A nanobody on the acidic face of an MqsR-family toxin

The target is an MqsR-family toxin from the bacterium Collinsella, the toxin half of a type II toxin-antitoxin system; the sequence shown may be one domain of it. No binding was measured here: both the structures and the effects of each substitution are computed by a prediction model.

Target sequence: MNRTKLRPTYSLDEAKSLACSGKMIVNGRVRRHLMNQFGYLDIDHFLADLFDYLKPDDFRKSIALDMDGPLHDVYADVYVCRDFECEDWYVKFSIDSEGNAHLNVLSANIDGYIH

The site combines two kinds of surface. Helices supply Phe38, His45, Phe46, Asp49 and Asp52, strands supply Trp89 and Ile110, and loops supply Tyr40, Leu41, Phe84, Glu85 and Glu87. Greasy and aromatic side chains therefore lie among several acidic ones. The binder is a nanobody, a single antibody domain that reaches its target mainly through three loops, CDR1, CDR2 and CDR3. Its residues are numbered sequentially along the chain, not by an antibody scheme.

Starting binder: DVQLQASGGGSVQAGGSLRLSCVASQNILIFSSMGWYRQVPGSQRERVALIAGIRIKYAGSVEGRFTISRDNAKNSIYLQMNNLKPEDSAVYYCRARYYGEYWGQGTQVTVSS

Modelled complex:
């Protein structure tokens, strides 16, 4: 992977607001994983609850996502949400502020989940 | 707004069994989680058992003795409590997470020696 920062790129409060108001785009792999491996039926609602639970101290790093475009230097923030429903949850997201702002949920999985 | 009604508490001798029920006012299939918590006066409420998606979790002190289950058709969860001990005496609360936390009124469980 590429450049890493130890400070958030995005406001956590904005991320929470976007999640709570249903302004999320959830990667299809993430959605299928939550449905198939964990049995959640309402993924948008589950993620809204997860984001509501995130705390600033859960932040781990911000990483650059090189998307094969020299003009697309997008960062994603990584959190490990502690003790959400008895599990620690790895969460990765970005915020796209072009036009109507929305939250891109790039990863959501139990931290350390193998298989 | 989610409303939860817990029932099934009571008094029992050590080694006995009780079954708690909690009925939700709406479809529980879409909740992020449901579970049972308990509280002894002067202490914090502690998590006893949780269903989150297909995952079930128990407090170490009750594992092997308590079983949580769900009946989606009745919008209900249950807690089967076997081999009860005096330290299980507490007020038991049903809790759900669905755009925040919702709590039922408690039901008292008293286990005497």
């Amino acid at each position: 992977m590429n450049r890493t920062k130890l400070r958030p790129t995005y406001s956590l409060d904005e991320a929470k607001s976007l999640a709570c108001s249903g302004k999320m785009i959830v990667n299809g792999r993430v959605r299928r994983h939550l449905m198939n491996q964990f049995g959640y039926l309402d993924i948008d609602h589950f993620l809204a609850d997860l984001f509501d639970y995130l705390k600033p101290d859960d932040f781990r790093k911000s990483i650059a996502l090189d998307m094969d475009g020299p003009l697309h230097d997008v960062y994603a923030d990584v959190y490990v949400c502690r003790d959400f429903e008895c599990e620690d949850w790895y969460v990765k997201f970005s915020i796209d502020s072009e036009g109507n702002a929305h939250l891109n949920v790039l990863s959501a999985n139990i931290d350390g989940y193998i298989h | 707004d989610v409303q939860l009604q817990a029932s099934g508490g009571g008094s029992v001798q050590a080694g006995g069994s009780l079954r708690l029920s909690c009925v939700a006012s709406q479809n529980i299939l879409i909740f992020s989680s449901m579970g049972w918590y308990r509280q002894v006066p002067g202490s914090q409420r502690e998590r006893v058992a949780l269903i989150a998606g297909i995952r079930i979790k128990y407090a170490g002190s009750v594992e092997g003795r308590f079983t949580i289950s769900r009946d989606n058709a009745k919008n209900s969860i249950y807690l089967q409590m076997n081999n009860l001990k005096p330290e299980d005496s507490a007020v038991y609360y049903c809790r759900a997470r669905y755009y925040g936390e919702y709590w039922g009124q408690g039901t008292q469980v008293t286990v005497s020696s």

In the modelled starting complex, CDR1 lies near Leu41, His45, Asp49 and Glu85 of the target. CDR2 covers Phe38, Glu85, Cys86, Glu87 and Ile110, while CDR3 runs along His45, Ala48, Asp49 and Glu85. This binder is the first template. Each mutant is compared with the current template and replaces it only if predicted to be better.

The first mutant carries Ser33Gly in CDR1. Ser33 hydrogen-bonds to the target's Glu85 and rests against it. The substitution is predicted to be advantageous, and the mutant becomes the template. Gly33 makes only slight contact with Glu85, so the listed contacts do not explain the gain; perhaps the smaller residue simply fits better in this tight spot.

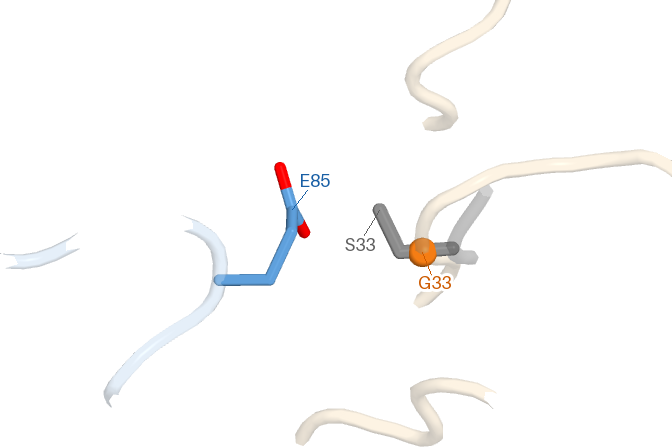
Ser33Gly beside the target's Glu85, with the old side chain in gray, the new residue in orange and the target in blue. Only one of the repeated predictions is pictured each time, with dashes for its possible hydrogen bonds; the text counts only contacts that most of the models share.

Next comes Tyr99Ser in CDR3. Tyr99 lies against His45 and Ala48 of the target, and its backbone hydrogen-bonds to His45 and Asp49. Predicted affinity is essentially unchanged, and the template stays as it was. Ser99 keeps the backbone bond to Asp49 but loses the aromatic packing, and the backbone bonds of Ile30 to His45 and Gly100 to Asp49 also disappear. Why these losses cost so little is not clear from the contacts.

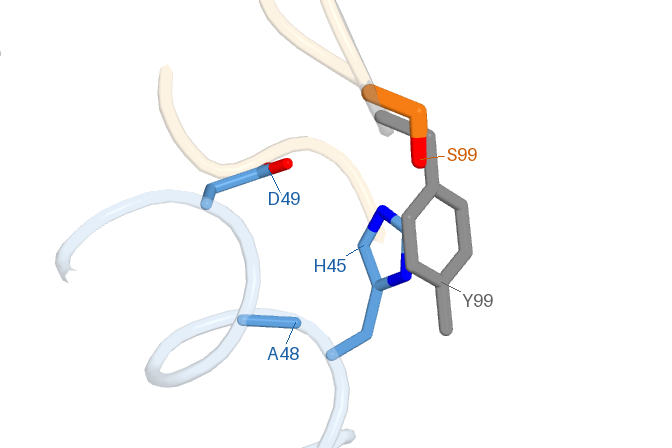
Tyr99Ser with the target's His45, Ala48 and Asp49.

In CDR1, Leu29Trp replaces a residue that packs against the target's Leu41. This mutant comes out ahead in the prediction and becomes the template. Trp29 still covers Leu41, and its larger nonpolar surface probably suits that neighbor. Nearby, Ser32 gains a backbone hydrogen bond to Tyr40 and contacts with Phe46 and Phe84, although Ile30 loses its contacts with Asp42 and His45.

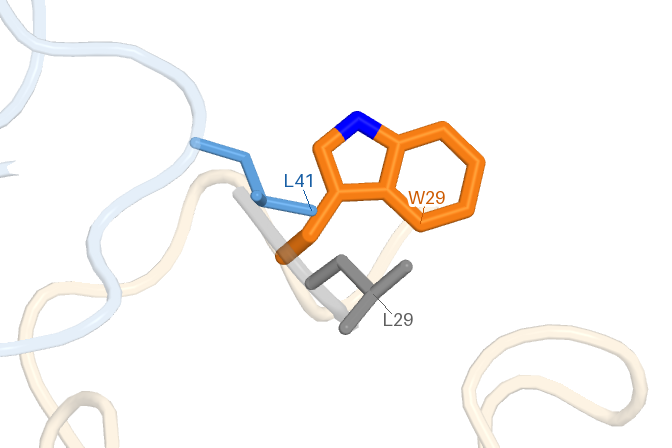
Leu29Trp with the target's Leu41.

Gly53Arg changes CDR2 where Gly53 only grazes Phe38, Gly39 and Tyr40 of the target. The substitution is predicted to be severely damaging, and the template is kept. Arg53 does gain packing on Phe38 and a hydrogen bond to its backbone, but the neighboring Ile54 loses its backbone-to-backbone bond with the same residue. The likely problem is bulk where the loop runs close to the target.

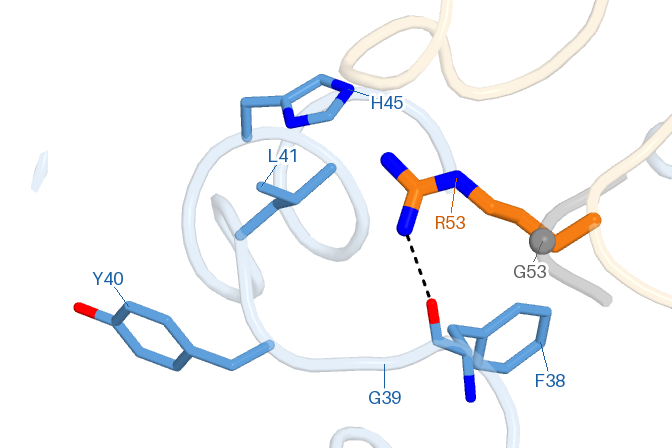
Gly53Arg with the target's Phe38, Gly39, Tyr40, Leu41 and His45.

Ser32Leu alters a CDR1 residue that, in the template, hydrogen-bonds to Asp49, touches Phe46 and Phe84, and offers a backbone bond to Tyr40. The mutant ranks worse and is not carried forward. Leu32 packs against Tyr40, His45, Phe46 and Asp49, yet both hydrogen bonds are gone. A nonpolar side chain cannot satisfy Asp49 as serine does, which may outweigh the added packing.

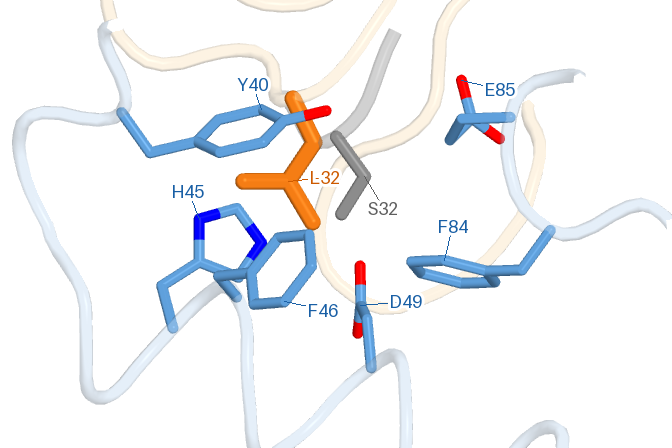
Ser32Leu with the target's Tyr40, His45, Phe46, Asp49, Phe84 and Glu85.

Tyr99Trp returns to CDR3. In the current template, Tyr99 hydrogen-bonds to both the side chain and the backbone of His45, lies against Ala48, Asp49 and Asp52, and keeps its backbone bond to Asp49. The substitution is expected to reduce affinity, so the template remains. Trp99 retains the bonds to the His45 side chain and to Asp49, but loses the one to the His45 backbone and shifts its packing toward Cys20. The bulkier ring probably fits this spot less well.

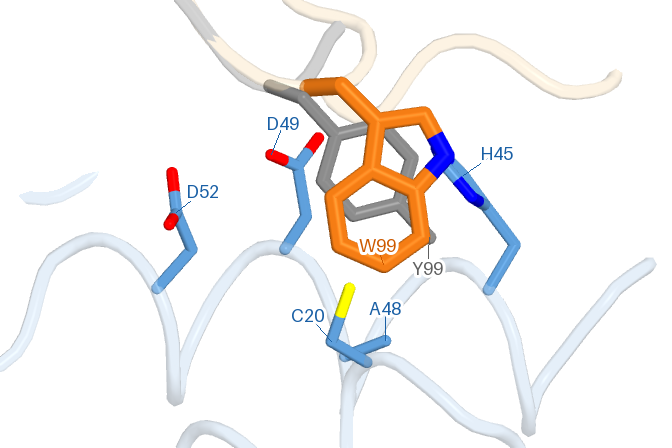
Tyr99Trp with the target's Cys20, His45, Ala48, Asp49 and Asp52.

Arg97Asn, also in CDR3, replaces a residue that forms salt bridges with Asp49 and Asp52 and packs on Asp49, Tyr53, Phe84 and Glu85. Predicted affinity decreases sharply, and the template is unchanged. Asn97 is left with a hydrogen bond to Glu85. It is shorter and uncharged, so it cannot replace the salt bridges, a likely cause of the loss.

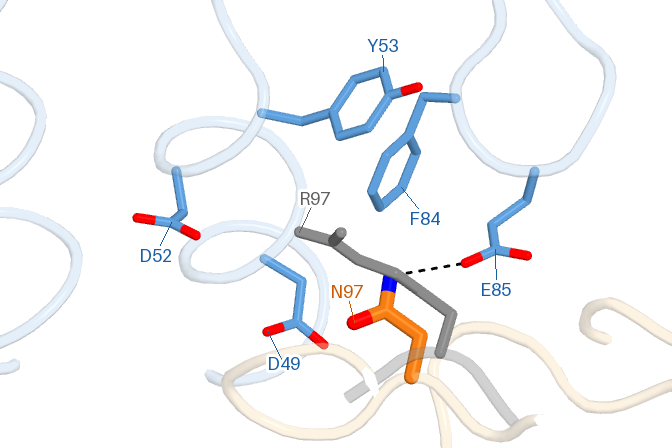
Arg97Asn with the target's Asp49, Asp52, Tyr53, Phe84 and Glu85.

Tyr99Asp puts an acidic residue where Tyr99 bonds with His45 and rests near Asp49 and Asp52. The mutant falls far behind in the prediction and is set aside. The binder shifts on the target, and Asp99 has no lasting contact with it. Repulsion between like charges, Asp99 against Asp49 and Asp52, is a plausible reason.

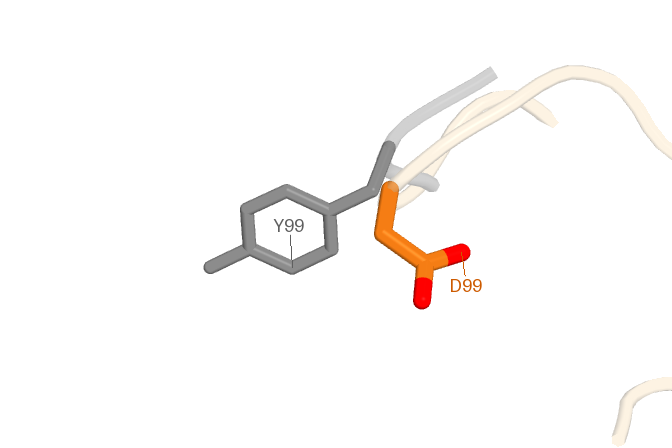
Tyr99Asp, with the old binder laid onto the shifted pose; no target residue lies close enough to be drawn.

Arg97Tyr tests an aromatic residue in place of the arginine that bridges Asp49 and Asp52. It ranks worse than the template, which stays. Tyr97 still packs on Asp49, Tyr53 and Phe84 and hydrogen-bonds to Asp52, so much of the contact survives. What it lacks is positive charge, probably a real cost beside two aspartates.

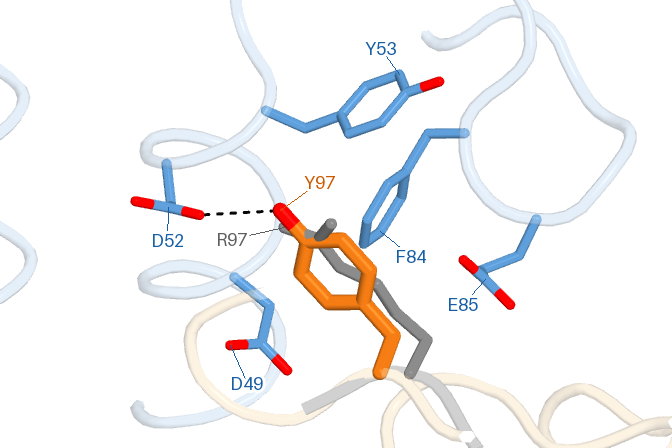
Arg97Tyr with the target's Asp49, Asp52, Tyr53, Phe84 and Glu85.

Gly33Asn puts a polar side chain at the CDR1 position now held by glycine, which just brushes Glu85. The substitution is predicted to be damaging, and glycine is retained. Asn33 hydrogen-bonds to Tyr40 and packs on Tyr40 and Glu85, but Trp29 loses its contact with Leu41 and Ser32 its backbone bond to Tyr40. The extra bulk may disturb the neighboring contacts.

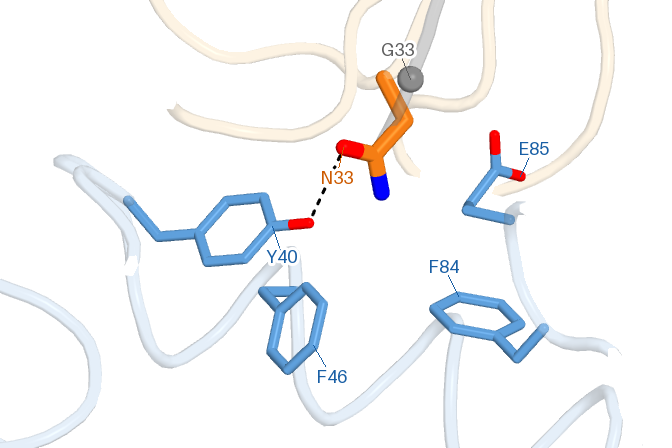
Gly33Asn with the target's Tyr40, Phe46, Phe84 and Glu85.

Arg55Leu affects a CDR2 residue that forms a salt bridge with Glu87, hydrogen-bonds to the backbone of Glu85 and packs on Phe38, Glu87 and Ile110. The mutant comes out behind in the prediction, leaving the template in place. Leu55 keeps only the packing on Phe38. Having neither charge nor hydrogen-bonding ability, it cannot replace arginine's polar contacts.

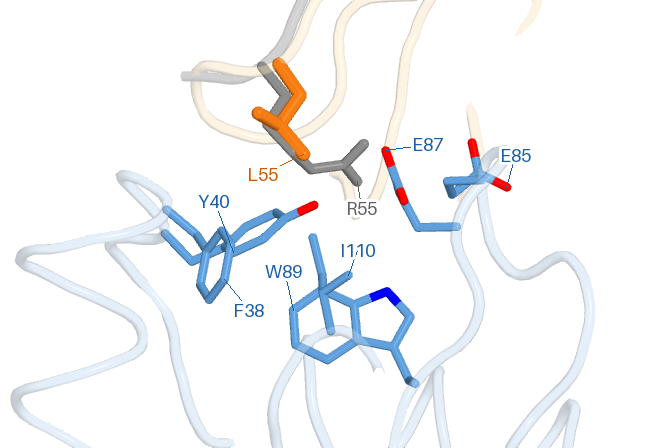
Arg55Leu with the target's Phe38, Tyr40, Glu85, Glu87, Trp89 and Ile110.

Arg97Lys keeps a positive charge at the position facing Asp49 and Asp52. Predicted affinity nevertheless decreases, and the template does not change. Lys97 packs on Asp49, Phe84 and Glu85 but forms neither salt bridge, and it loses contact with Tyr53. Charge alone seems insufficient here; arginine's larger charged group may suit the site better.

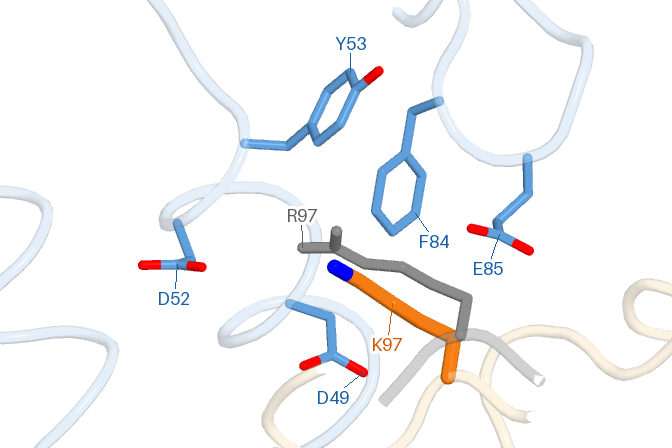
Arg97Lys with the target's Asp49, Asp52, Tyr53, Phe84 and Glu85.

Leu50Asp replaces a CDR2 leucine that packs on Glu85 and Cys86. This mutant is expected to bind less well, and the template is retained. Asp50 makes only faint contact with Cys86. It gives up nonpolar packing and brings a negative charge toward Glu85, and either effect could contribute.

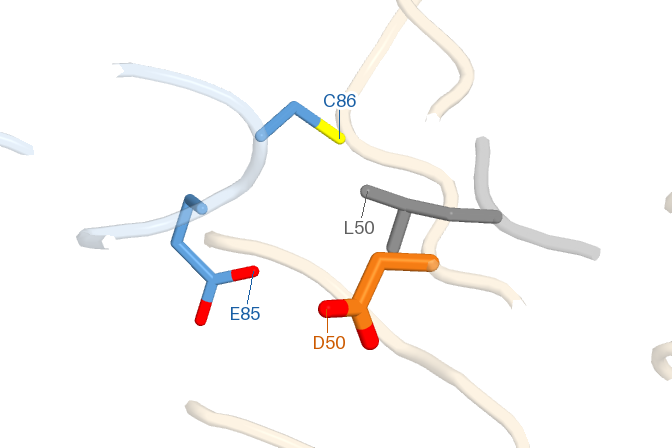
Leu50Asp with the target's Glu85 and Cys86.

Arg55Tyr offers an aromatic alternative to the arginine that pairs with Glu87. The substitution is predicted to be strongly damaging, so arginine stays. Tyr55 still packs on Phe38, Glu87 and Ile110 and hydrogen-bonds to Glu87, but the salt bridge and the bond to the Glu85 backbone are lost. Missing positive charge is a likely factor, though the contacts do not explain why this mutant fares worse than the one with leucine.

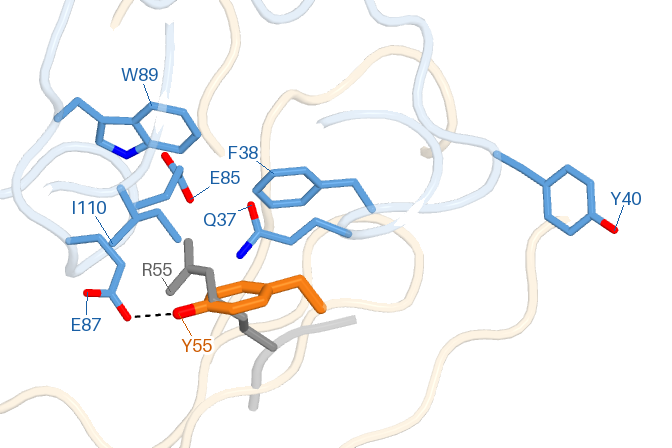
Arg55Tyr with the target's Gln37, Phe38, Tyr40, Glu85, Glu87, Trp89 and Ile110.

Arg97Pro places a rigid, uncharged residue where arginine reaches Asp49 and Asp52. It ranks far worse, and the template stands. The model no longer settles on a reliable placement for the binder, so no new contacts can be read. Loss of the charge and a change in loop shape are both possible reasons.

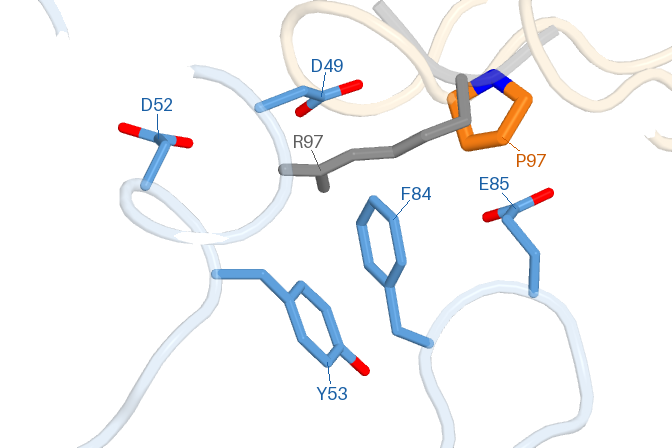
Arg97Pro laid onto the earlier design's pose, with the target's Asp49, Asp52, Tyr53, Phe84 and Glu85.

Gly53Ile places a branched nonpolar side chain where glycine skims Phe38, Gly39 and Tyr40. The mutant is predicted to be much worse and is not adopted. Ile53 packs on Phe38, Leu41, Phe46 and Trp89, yet Ile54 again loses its backbone bond with Phe38, and Ser32 loses its own with Tyr40. Added contact apparently does not repay the crowding.

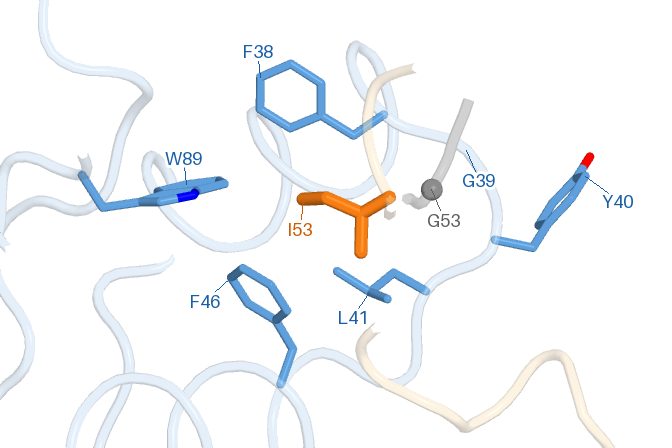
Gly53Ile with the target's Phe38, Gly39, Tyr40, Leu41, Phe46 and Trp89.

The best design overall is the template carrying Ser33Gly and Leu29Trp, which is predicted to bind better than the starting binder.

Final binder: DVQLQASGGGSVQAGGSLRLSCVASQNIWIFSGMGWYRQVPGSQRERVALIAGIRIKYAGSVEGRFTISRDNAKNSIYLQMNNLKPEDSAVYYCRARYYGEYWGQGTQVTVSS

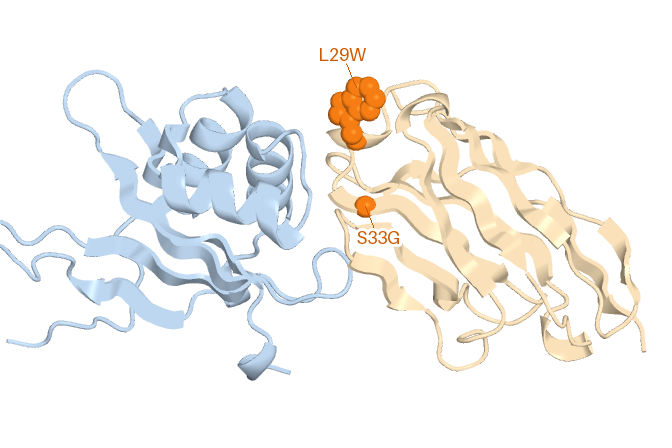
The whole final complex, with the target in pale blue, the binder in pale orange and the side chains that differ from the start as orange spheres.

Taken together, the predictions favor a binder that answers this target's acidic residues with well-placed arginines and keeps its loops slim where they pass close by. Position 97 favors arginine, facing Asp49 and Asp52; lysine, tyrosine, asparagine and proline all rank lower. Position 55 also favors arginine, near Glu85 and Glu87, over leucine or tyrosine. Position 29 favors a large aromatic residue against Leu41, and position 50 favors nonpolar leucine over aspartate beside Glu85 and Cys86. Small residues suit the tight places: glycine at 33 and 53, and serine at 32, where a hydrogen bond to Asp49 is available. Position 99 is less settled. Tyrosine is kept, serine matches it in the earlier template, tryptophan is worse and aspartate much worse. The predictions advise against acidic residues at 50 and 99, and against assuming that more contact means tighter binding, since several mutants gain packing and still rank lower.